A binder for this site on a bacterial YCII-related domain-containing protein faces a mixed surface: a helix that sets methionines among charged residues, then a loop with small residues, hydrophobic side chains and backbone groups that can hydrogen bond. The problem is to cover the greasy parts without leaving polar groups buried and unpaired.

The target sequence is MKKFLVLYQSTVPASEQMRHATPEQAKAGMDAWMSWAGRVGSGIVDMGSPVAAAAKLTGQDQIGAGNSQVGGYSILQAESKDALMGLLKNHPHFMAPGASIEVFEFLPMPGM

The starting binder, a nanobody, is EVQLVESGGGLVQAGGSLRLSCVASGIILRSHFMAWYRQPPGNERDWVATINRFGSVTADSVKGRFTVSRDNAKNTLYLQMNSLEPEDTATYYCWDLNSQIWGQGTLVTVSS

Co-folded model of the target and the binder:
Amino acid sequence: MKKFLVLYQSTVPASEQMRHATPEQAKAGMDAWMSWAGRVGSGIVDMGSPVAAAAKLTGQDQIGAGNSQVGGYSILQAESKDALMGLLKNHPHFMAPGASIEVFEFLPMPGM
Amino acid sequence: EVQLVESGGGLVQAGGSLRLSCVASGIILRSHFMAWYRQPPGNERDWVATINRFGSVTADSVKGRFTVSRDNAKNTLYLQMNSLEPEDTATYYCWDLNSQIWGQGTLVTVSS
């Protein structure tokens, strides 16, 4: 099994989407994510969380506003990248404005 | 150590009802993503329902007939199965996403 960091991106920040969602929209979104999680099962290592861009450091004294489009993450596992792409098919995140999903394979760490 | 123990399976006539239990130890069930799966004889394990602290969702194949719930005081997950059909015959498993632990399963046989 290989592990993957999965980043969920949208042109509208997750906090903004959550603030403007009706109770019906919020429930539909939660149901879609729970259904996806059930179908993927043990392929999920960490369901993740919604996040907001907070800060960007470019040097020890240079702190800027965060401007990333990342609004959430998950950690998944699969036998291969191709198998992982199968887990992401019809993913509920694609309902978000300007949605994309980026996938990163975990690299082995020395002594770990 | 995390353990999940299912019970409540048995033989039931079509149209009948059963309630399955999954007693958890080593975790606080309320804070976890929990699910029920079933494995029909000679077939792959199928997702049935998922529950977390915010809500629950069921697979389309059992929608309206099965309900997942929990009792946090008893650290127990339930699956209420109504209007049972012979196609519901399977070994039923509870699963904790957070710990990646499966129960041992409980057999449900629905006779016509």

Numbering runs sequentially along each chain and follows no antibody scheme. However plausible they seem, all structures and binding effects here are computed, not measured.

At the start, binder W47, T50 and V57 lie along the target helix at D31, M34, S35 and G38, and Y37 hydrogen bonds to the target's G38 backbone. Binder F33, W95, L97 and Q100 meet the target loop from G41 to M47. Each candidate is compared with the template, the best design so far.

## Candidate 1: position 54

With F to T at position 54, predicted affinity decreases sharply. This CDR2 ring only grazes target M30, yet the mutant has no reliable pose. The ring may support the loop's shape, since so light a contact hardly explains the loss.

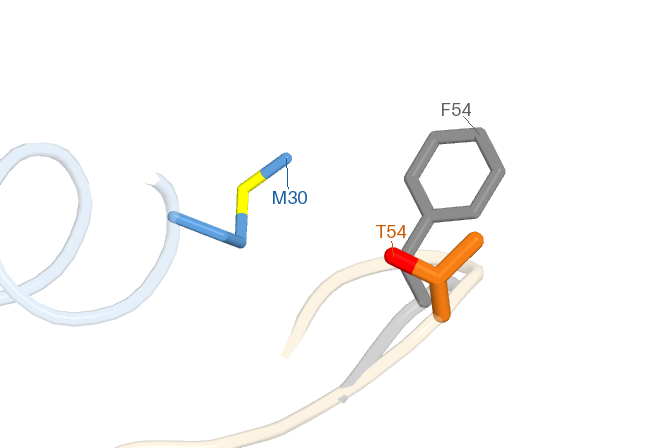
F to T at position 54 near target M30, with the old side chain gray, the new one orange and target residues blue. Dashes in these pictures mark polar contacts in a single prediction; the text follows the consensus of the predictions, so the two can differ.

## Candidate 2: position 97

L to F at position 97 improves the modelled interface. In CDR3, leucine rests on target I44, whereas phenylalanine also reaches A37, G41 and M47, although binder W95 loses target G41. A flat, nonpolar ring probably covers these small and hydrophobic residues better. F97 enters the template.

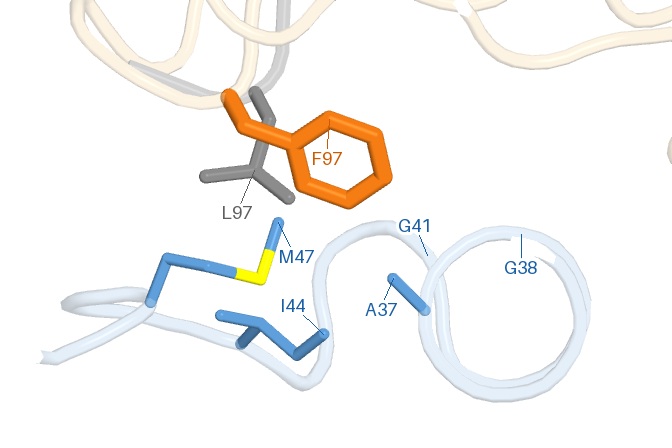
L to F at position 97, with target A37, G41, I44 and M47.

## Candidate 3: position 55

G to R at position 55 increases predicted affinity. The CDR2 glycine scarcely reaches target M34. Arginine lies along target K27, M30 and M34 and forms a salt bridge with D31, which apparently helps outweigh the like charge of K27 nearby. R55 is carried forward alongside F97.

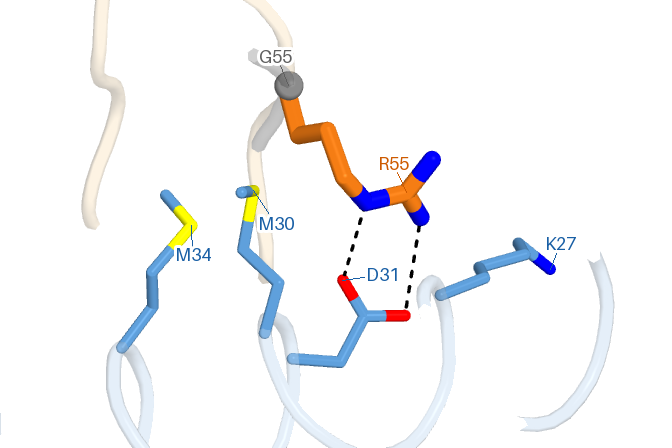
G to R at position 55, with target K27, M30, D31 and M34.

## Candidate 4: position 57

V to N at position 57 is strongly disfavored by the calculation. The CDR2 valine sits against target D31 and M34, and no dependable pose emerges with asparagine. A polar amide is probably a poor cover for the methionine.

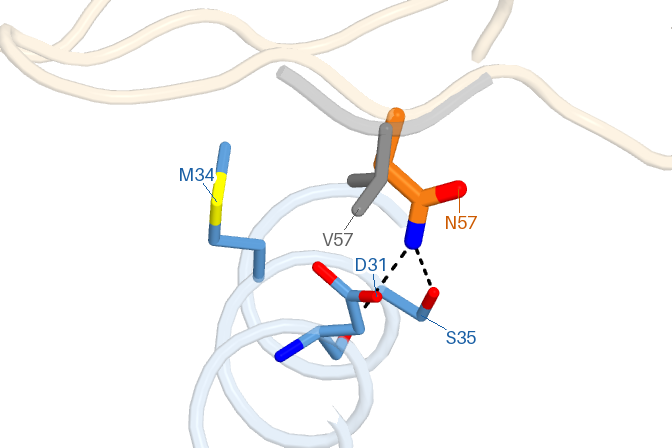
V to N at position 57, beside target D31, M34 and S35.

## Candidate 5: positions 33 and 97

Combining F to R at position 33 with F to L at position 97 makes the modelled interaction much weaker. In the template, F33 of CDR1 touches target M34, A37 and M47, sharing the latter two with F97. The mutant's placement is uncertain. A charge in this nonpolar patch is a plausible cause, but the accompanying loss of F97 prevents assigning blame.

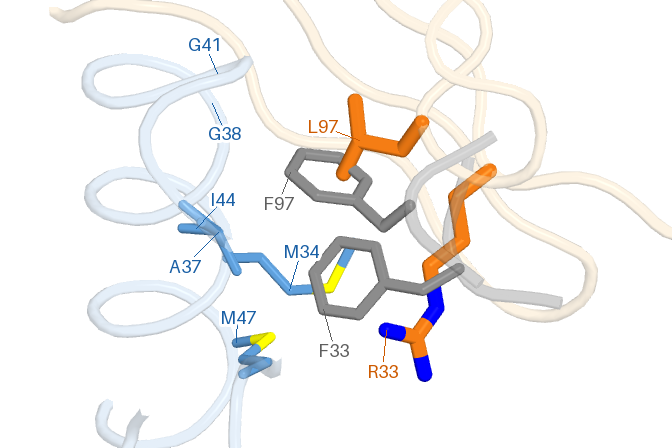
F to R at position 33 and F to L at position 97, with target M34, A37, I44 and M47.

## Candidate 6: positions 50 and 56

With T to V at position 50 and S to L at position 56, the modelled interface deteriorates badly. In CDR2, T50 contacts target M34, while S56 skims D31 and M34. Both mutations remove a hydroxyl and leucine adds bulk, but with no settled pose, the cause remains open.

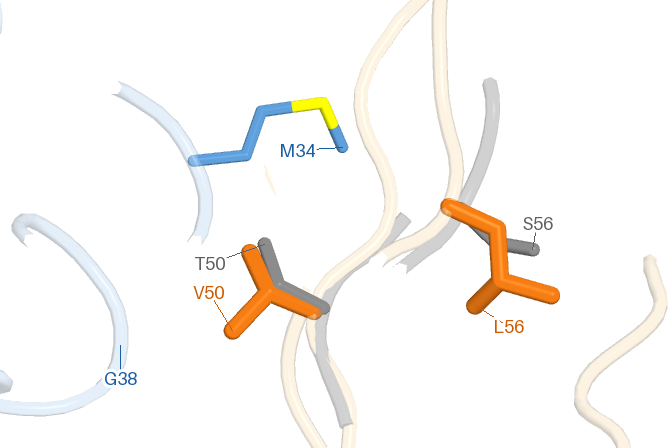
T to V at position 50 and S to L at position 56, laid onto the earlier pose near target M34 and G38.

## Candidate 7: position 97

For F to R at position 97, predicted affinity decreases steeply. Arginine hydrogen bonds to the backbone of target G41 and I44 and still leans on I44, but gives up A37 and M47. Binder F33 also loses target M34 and M47. The new bonds apparently cannot repay the lost nonpolar packing.

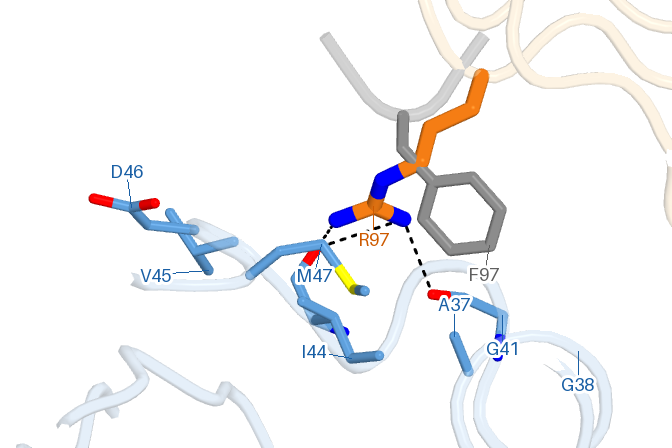
F to R at position 97, with target A37, G41, I44 and M47.

## Candidate 8: position 51

The calculation heavily disfavors I to F at position 51. This CDR2 isoleucine makes only glancing contact with target M34, and the mutant finds no convincing pose. Residues here often face the nanobody core, where a ring could distort the loop.

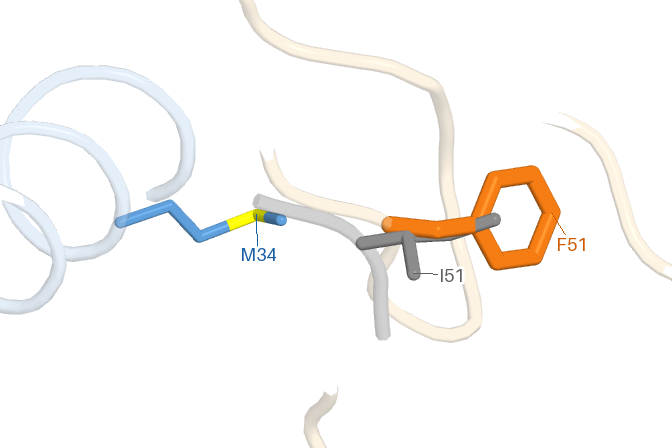
I to F at position 51, laid onto the earlier pose near target M34.

## Candidate 9: position 52

N to L at position 52 leaves the modelled interaction far weaker. The CDR2 asparagine lies against target M34. Leucine might seem a natural partner for methionine, yet it yields no trustworthy pose, perhaps because the amide helps organize the loop.

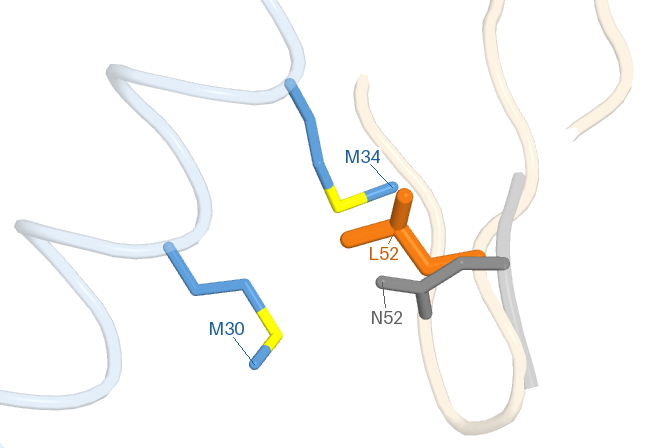
N to L at position 52, laid onto the earlier pose beside target M30 and M34.

## Candidate 10: position 55

After R to W at position 55, predicted affinity decreases greatly. Tryptophan cannot reproduce the salt bridge to target D31, and the complex has no well-defined arrangement. Bulk alone seems no substitute for a flexible, charged chain.

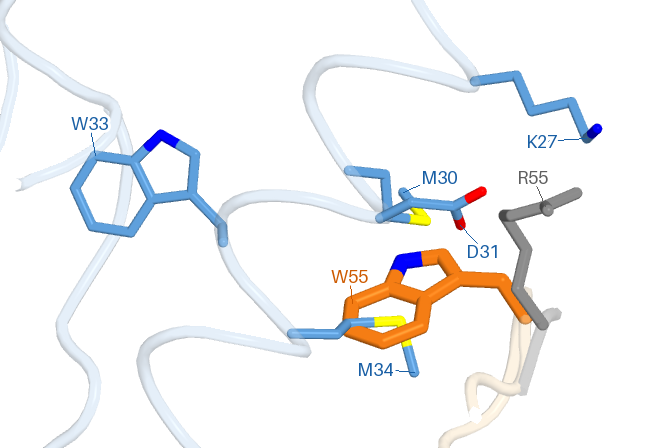
R to W at position 55, laid onto the earlier pose with target K27, M30, D31 and M34.

## Candidate 11: position 51

I to L at position 51 makes the modelled interface deteriorate severely. Both isomers merely brush target M34, so the contacts do not explain the result. With phenylalanine also disfavored, the exact shape of isoleucine may matter inside the binder.

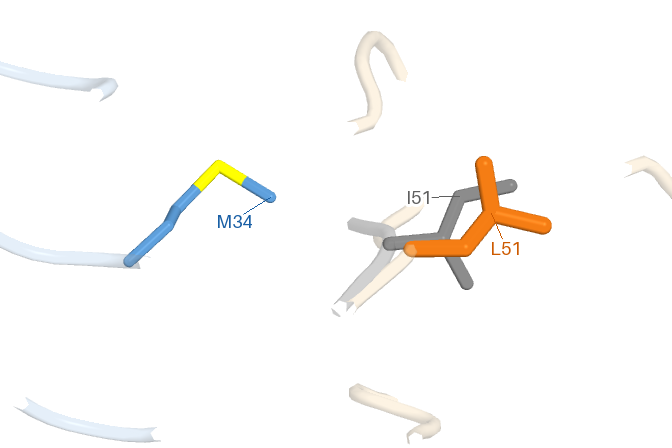
I to L at position 51, near target M34.

## Candidate 12: position 57

With V to K at position 57, the modelled interaction gets much weaker. Lysine could in principle pair with target D31, but no credible pose appears. As with asparagine, the likely cost is losing a compact nonpolar group against target M34.

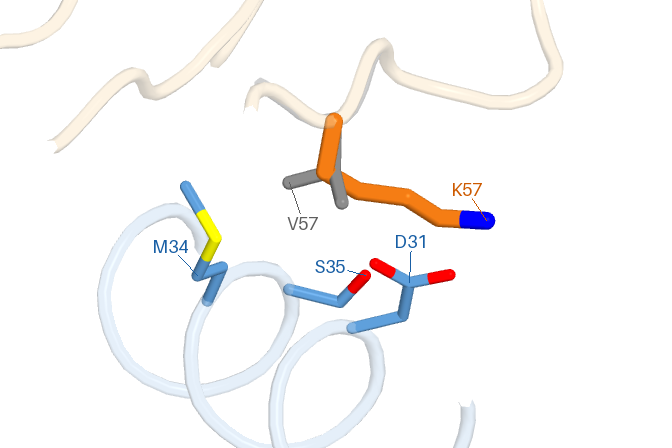
V to K at position 57, beside target D31, M34 and S35.

## Candidate 13: position 50

T to F at position 50 brings a large decrease in predicted affinity. Threonine fits against target M34, while the phenylalanine mutant cannot be placed with confidence. There may be too little room for a ring so close to the helix.

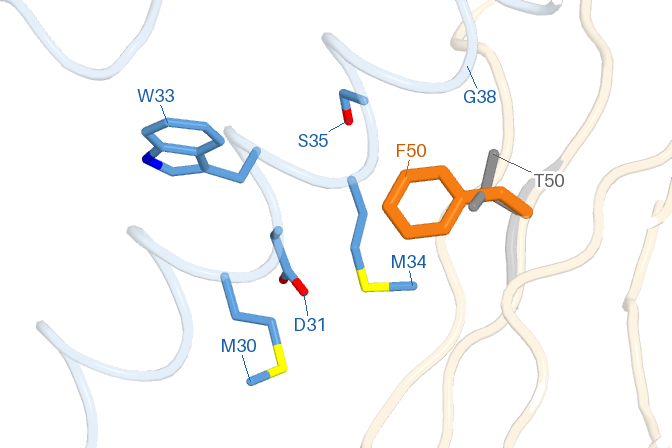
T to F at position 50, laid onto the earlier pose near target M34, S35 and G38.

## Candidate 14: positions 56 and 97

Together, S to T at position 56 and F to W at position 97 are strongly disfavored by the calculation. T56 keeps only a faint touch on target M34. W97 retains target A37, G41 and I44, adds G38 and a hydrogen bond to the G41 backbone, but loses M47. The larger ring may fit less well, though neither mutation is tested alone.

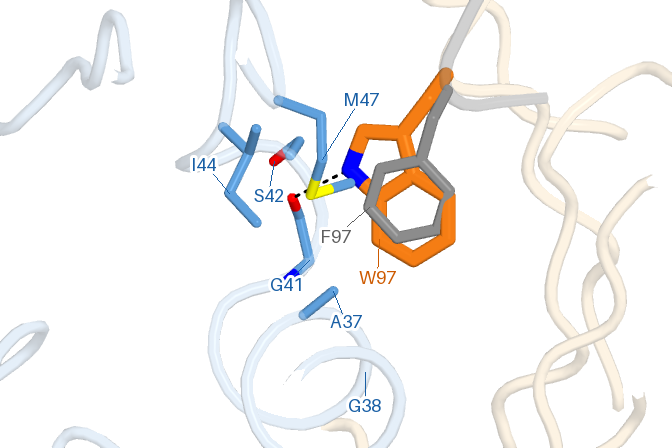
F to W at position 97, with target A37, G38, G41, I44 and M47.

## Candidate 15: position 95

For W to Q at position 95, the modelled interface deteriorates markedly. The CDR3 tryptophan rests on target S42, which glutamine hardly reaches. The broad ring probably supplies a surface that a slim polar chain cannot.

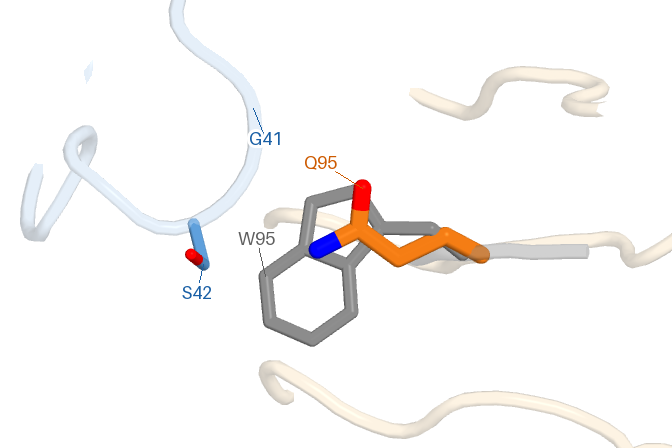
W to Q at position 95, near target G41 and S42.

## Candidate 16: position 95

W to S at position 95 decreases predicted affinity. Serine makes no lasting contact with the target, again suggesting that the ring against target S42 is useful. The contacts do not explain why serine costs less than glutamine.

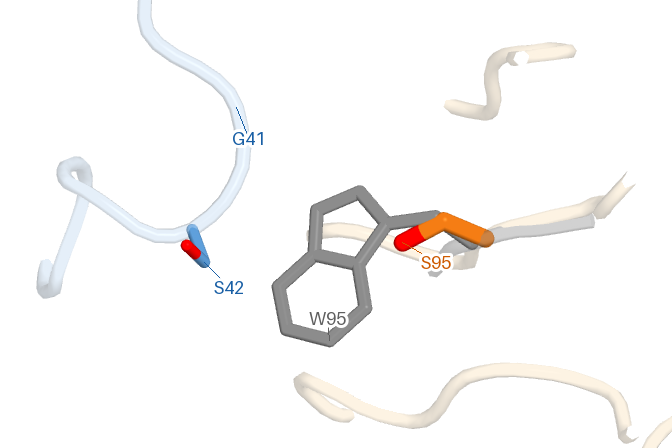
W to S at position 95, near target G41 and S42.

## Candidate 17: position 55

R to T at position 55 makes the modelled interaction far weaker. Threonine hydrogen bonds to target D31 and touches M34, but forfeits the salt bridge and the reach to K27 and M30. Binder F33 also loses target A37. Since glycine and tryptophan also trail arginine, length combined with positive charge seems to matter.

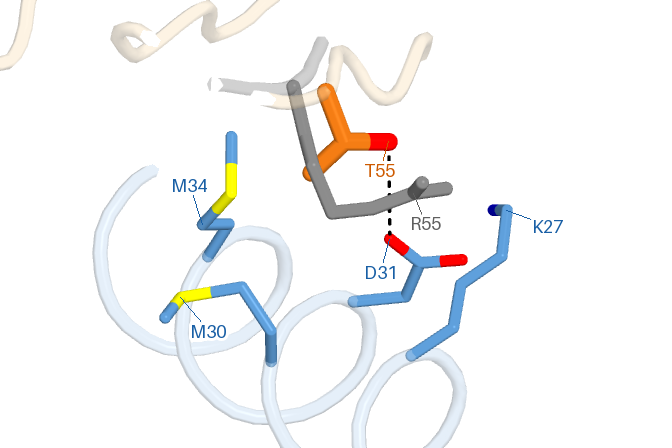
R to T at position 55, with target K27, M30, D31 and M34.

## Candidate 18: positions 56 and 97

The pairing of S to Q at position 56 with F to Y at position 97 is disfavored by the calculation. Q56 just brushes target M34. Y97 keeps the phenylalanine's contacts and adds hydrogen bonds to the backbone of target A37 and G38. Burying the hydroxyl may cost more than these bonds return, or Q56 may be responsible.

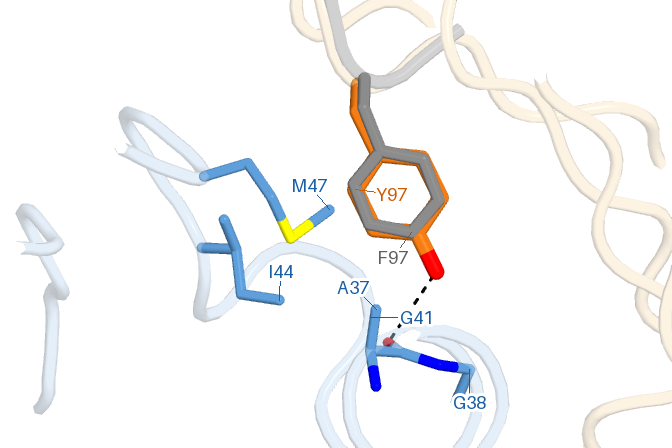
F to Y at position 97, with target A37, G38, G41, I44 and M47.

## Candidate 19: positions 33 and 100

With F to M at position 33 and Q to R at position 100, predicted affinity increases. M33 keeps target M47 but releases M34 and A37. In CDR3, R100 preserves glutamine's contact with target V45 and hydrogen bond to the I44 backbone, and adds a bond to the S42 backbone.

Elsewhere, binder F54 settles against target M30 and R55 against D31, while F97 loses target I44. Arginine's extra bond may help, but neither mutation can be credited alone. Both are kept.

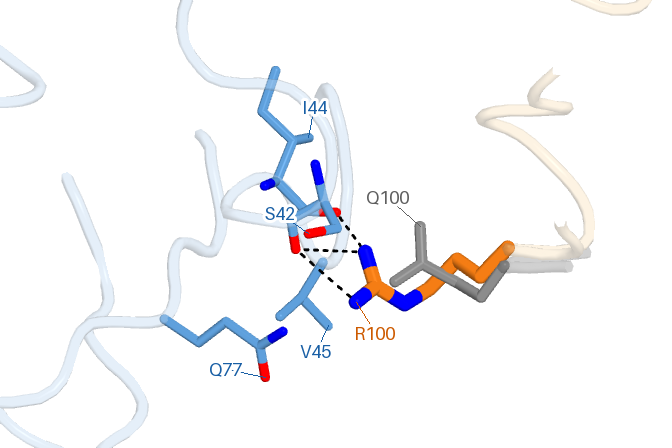
Q to R at position 100, with target S42, I44, V45 and Q77.

## The resulting design

Candidate 19 is the best overall, carrying M33, R55, F97 and R100. Its modelled interface is confidently placed and much improved over the start.

Its sequence is EVQLVESGGGLVQAGGSLRLSCVASGIILRSHMMAWYRQPPGNERDWVATINRFRSVTADSVKGRFTVSRDNAKNTLYLQMNSLEPEDTATYYCWDFNSRIWGQGTLVTVSS

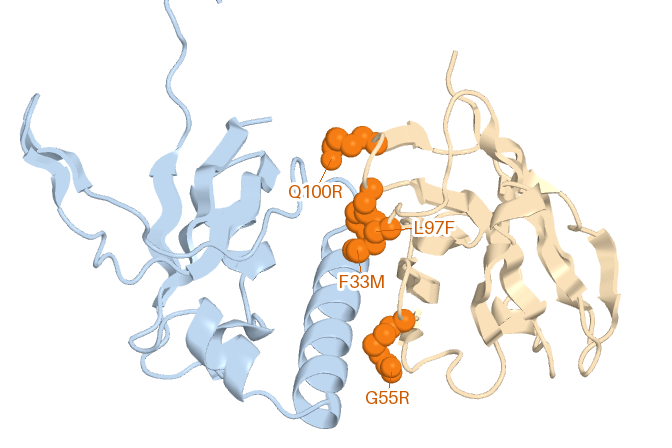
The final complex, with the target pale blue, the binder pale orange and side chains that differ from the start as orange spheres.

## What the predictions favor

Along the target helix, the predictions favor a long, positive side chain at binder position 55, where arginine pairs with target D31. Around target M34 they favor the compact binder residues T50, N52 and V57, supported by I51, with the F54 ring at target M30. Framework Y37 and W47 contact target G38 in both the starting and final designs, but are never varied.

At the target loop, they favor phenylalanine at binder position 97 over target A37 and G41, and tryptophan at 95 against target S42. Nonpolar M33 on target M47 and the backbone-bonding R100 are favored as a pair.

The calculations argue against charge at binder position 97, polar residues at 57 or 95, a ring at 50 or 55, and even conservative replacement of I51. Mutations at 56 are disfavored only in combinations, so its preference is unresolved. Extra hydrogen bonds appear to be a poor trade when they cost nonpolar packing, and a residue with little target contact is not necessarily free to change.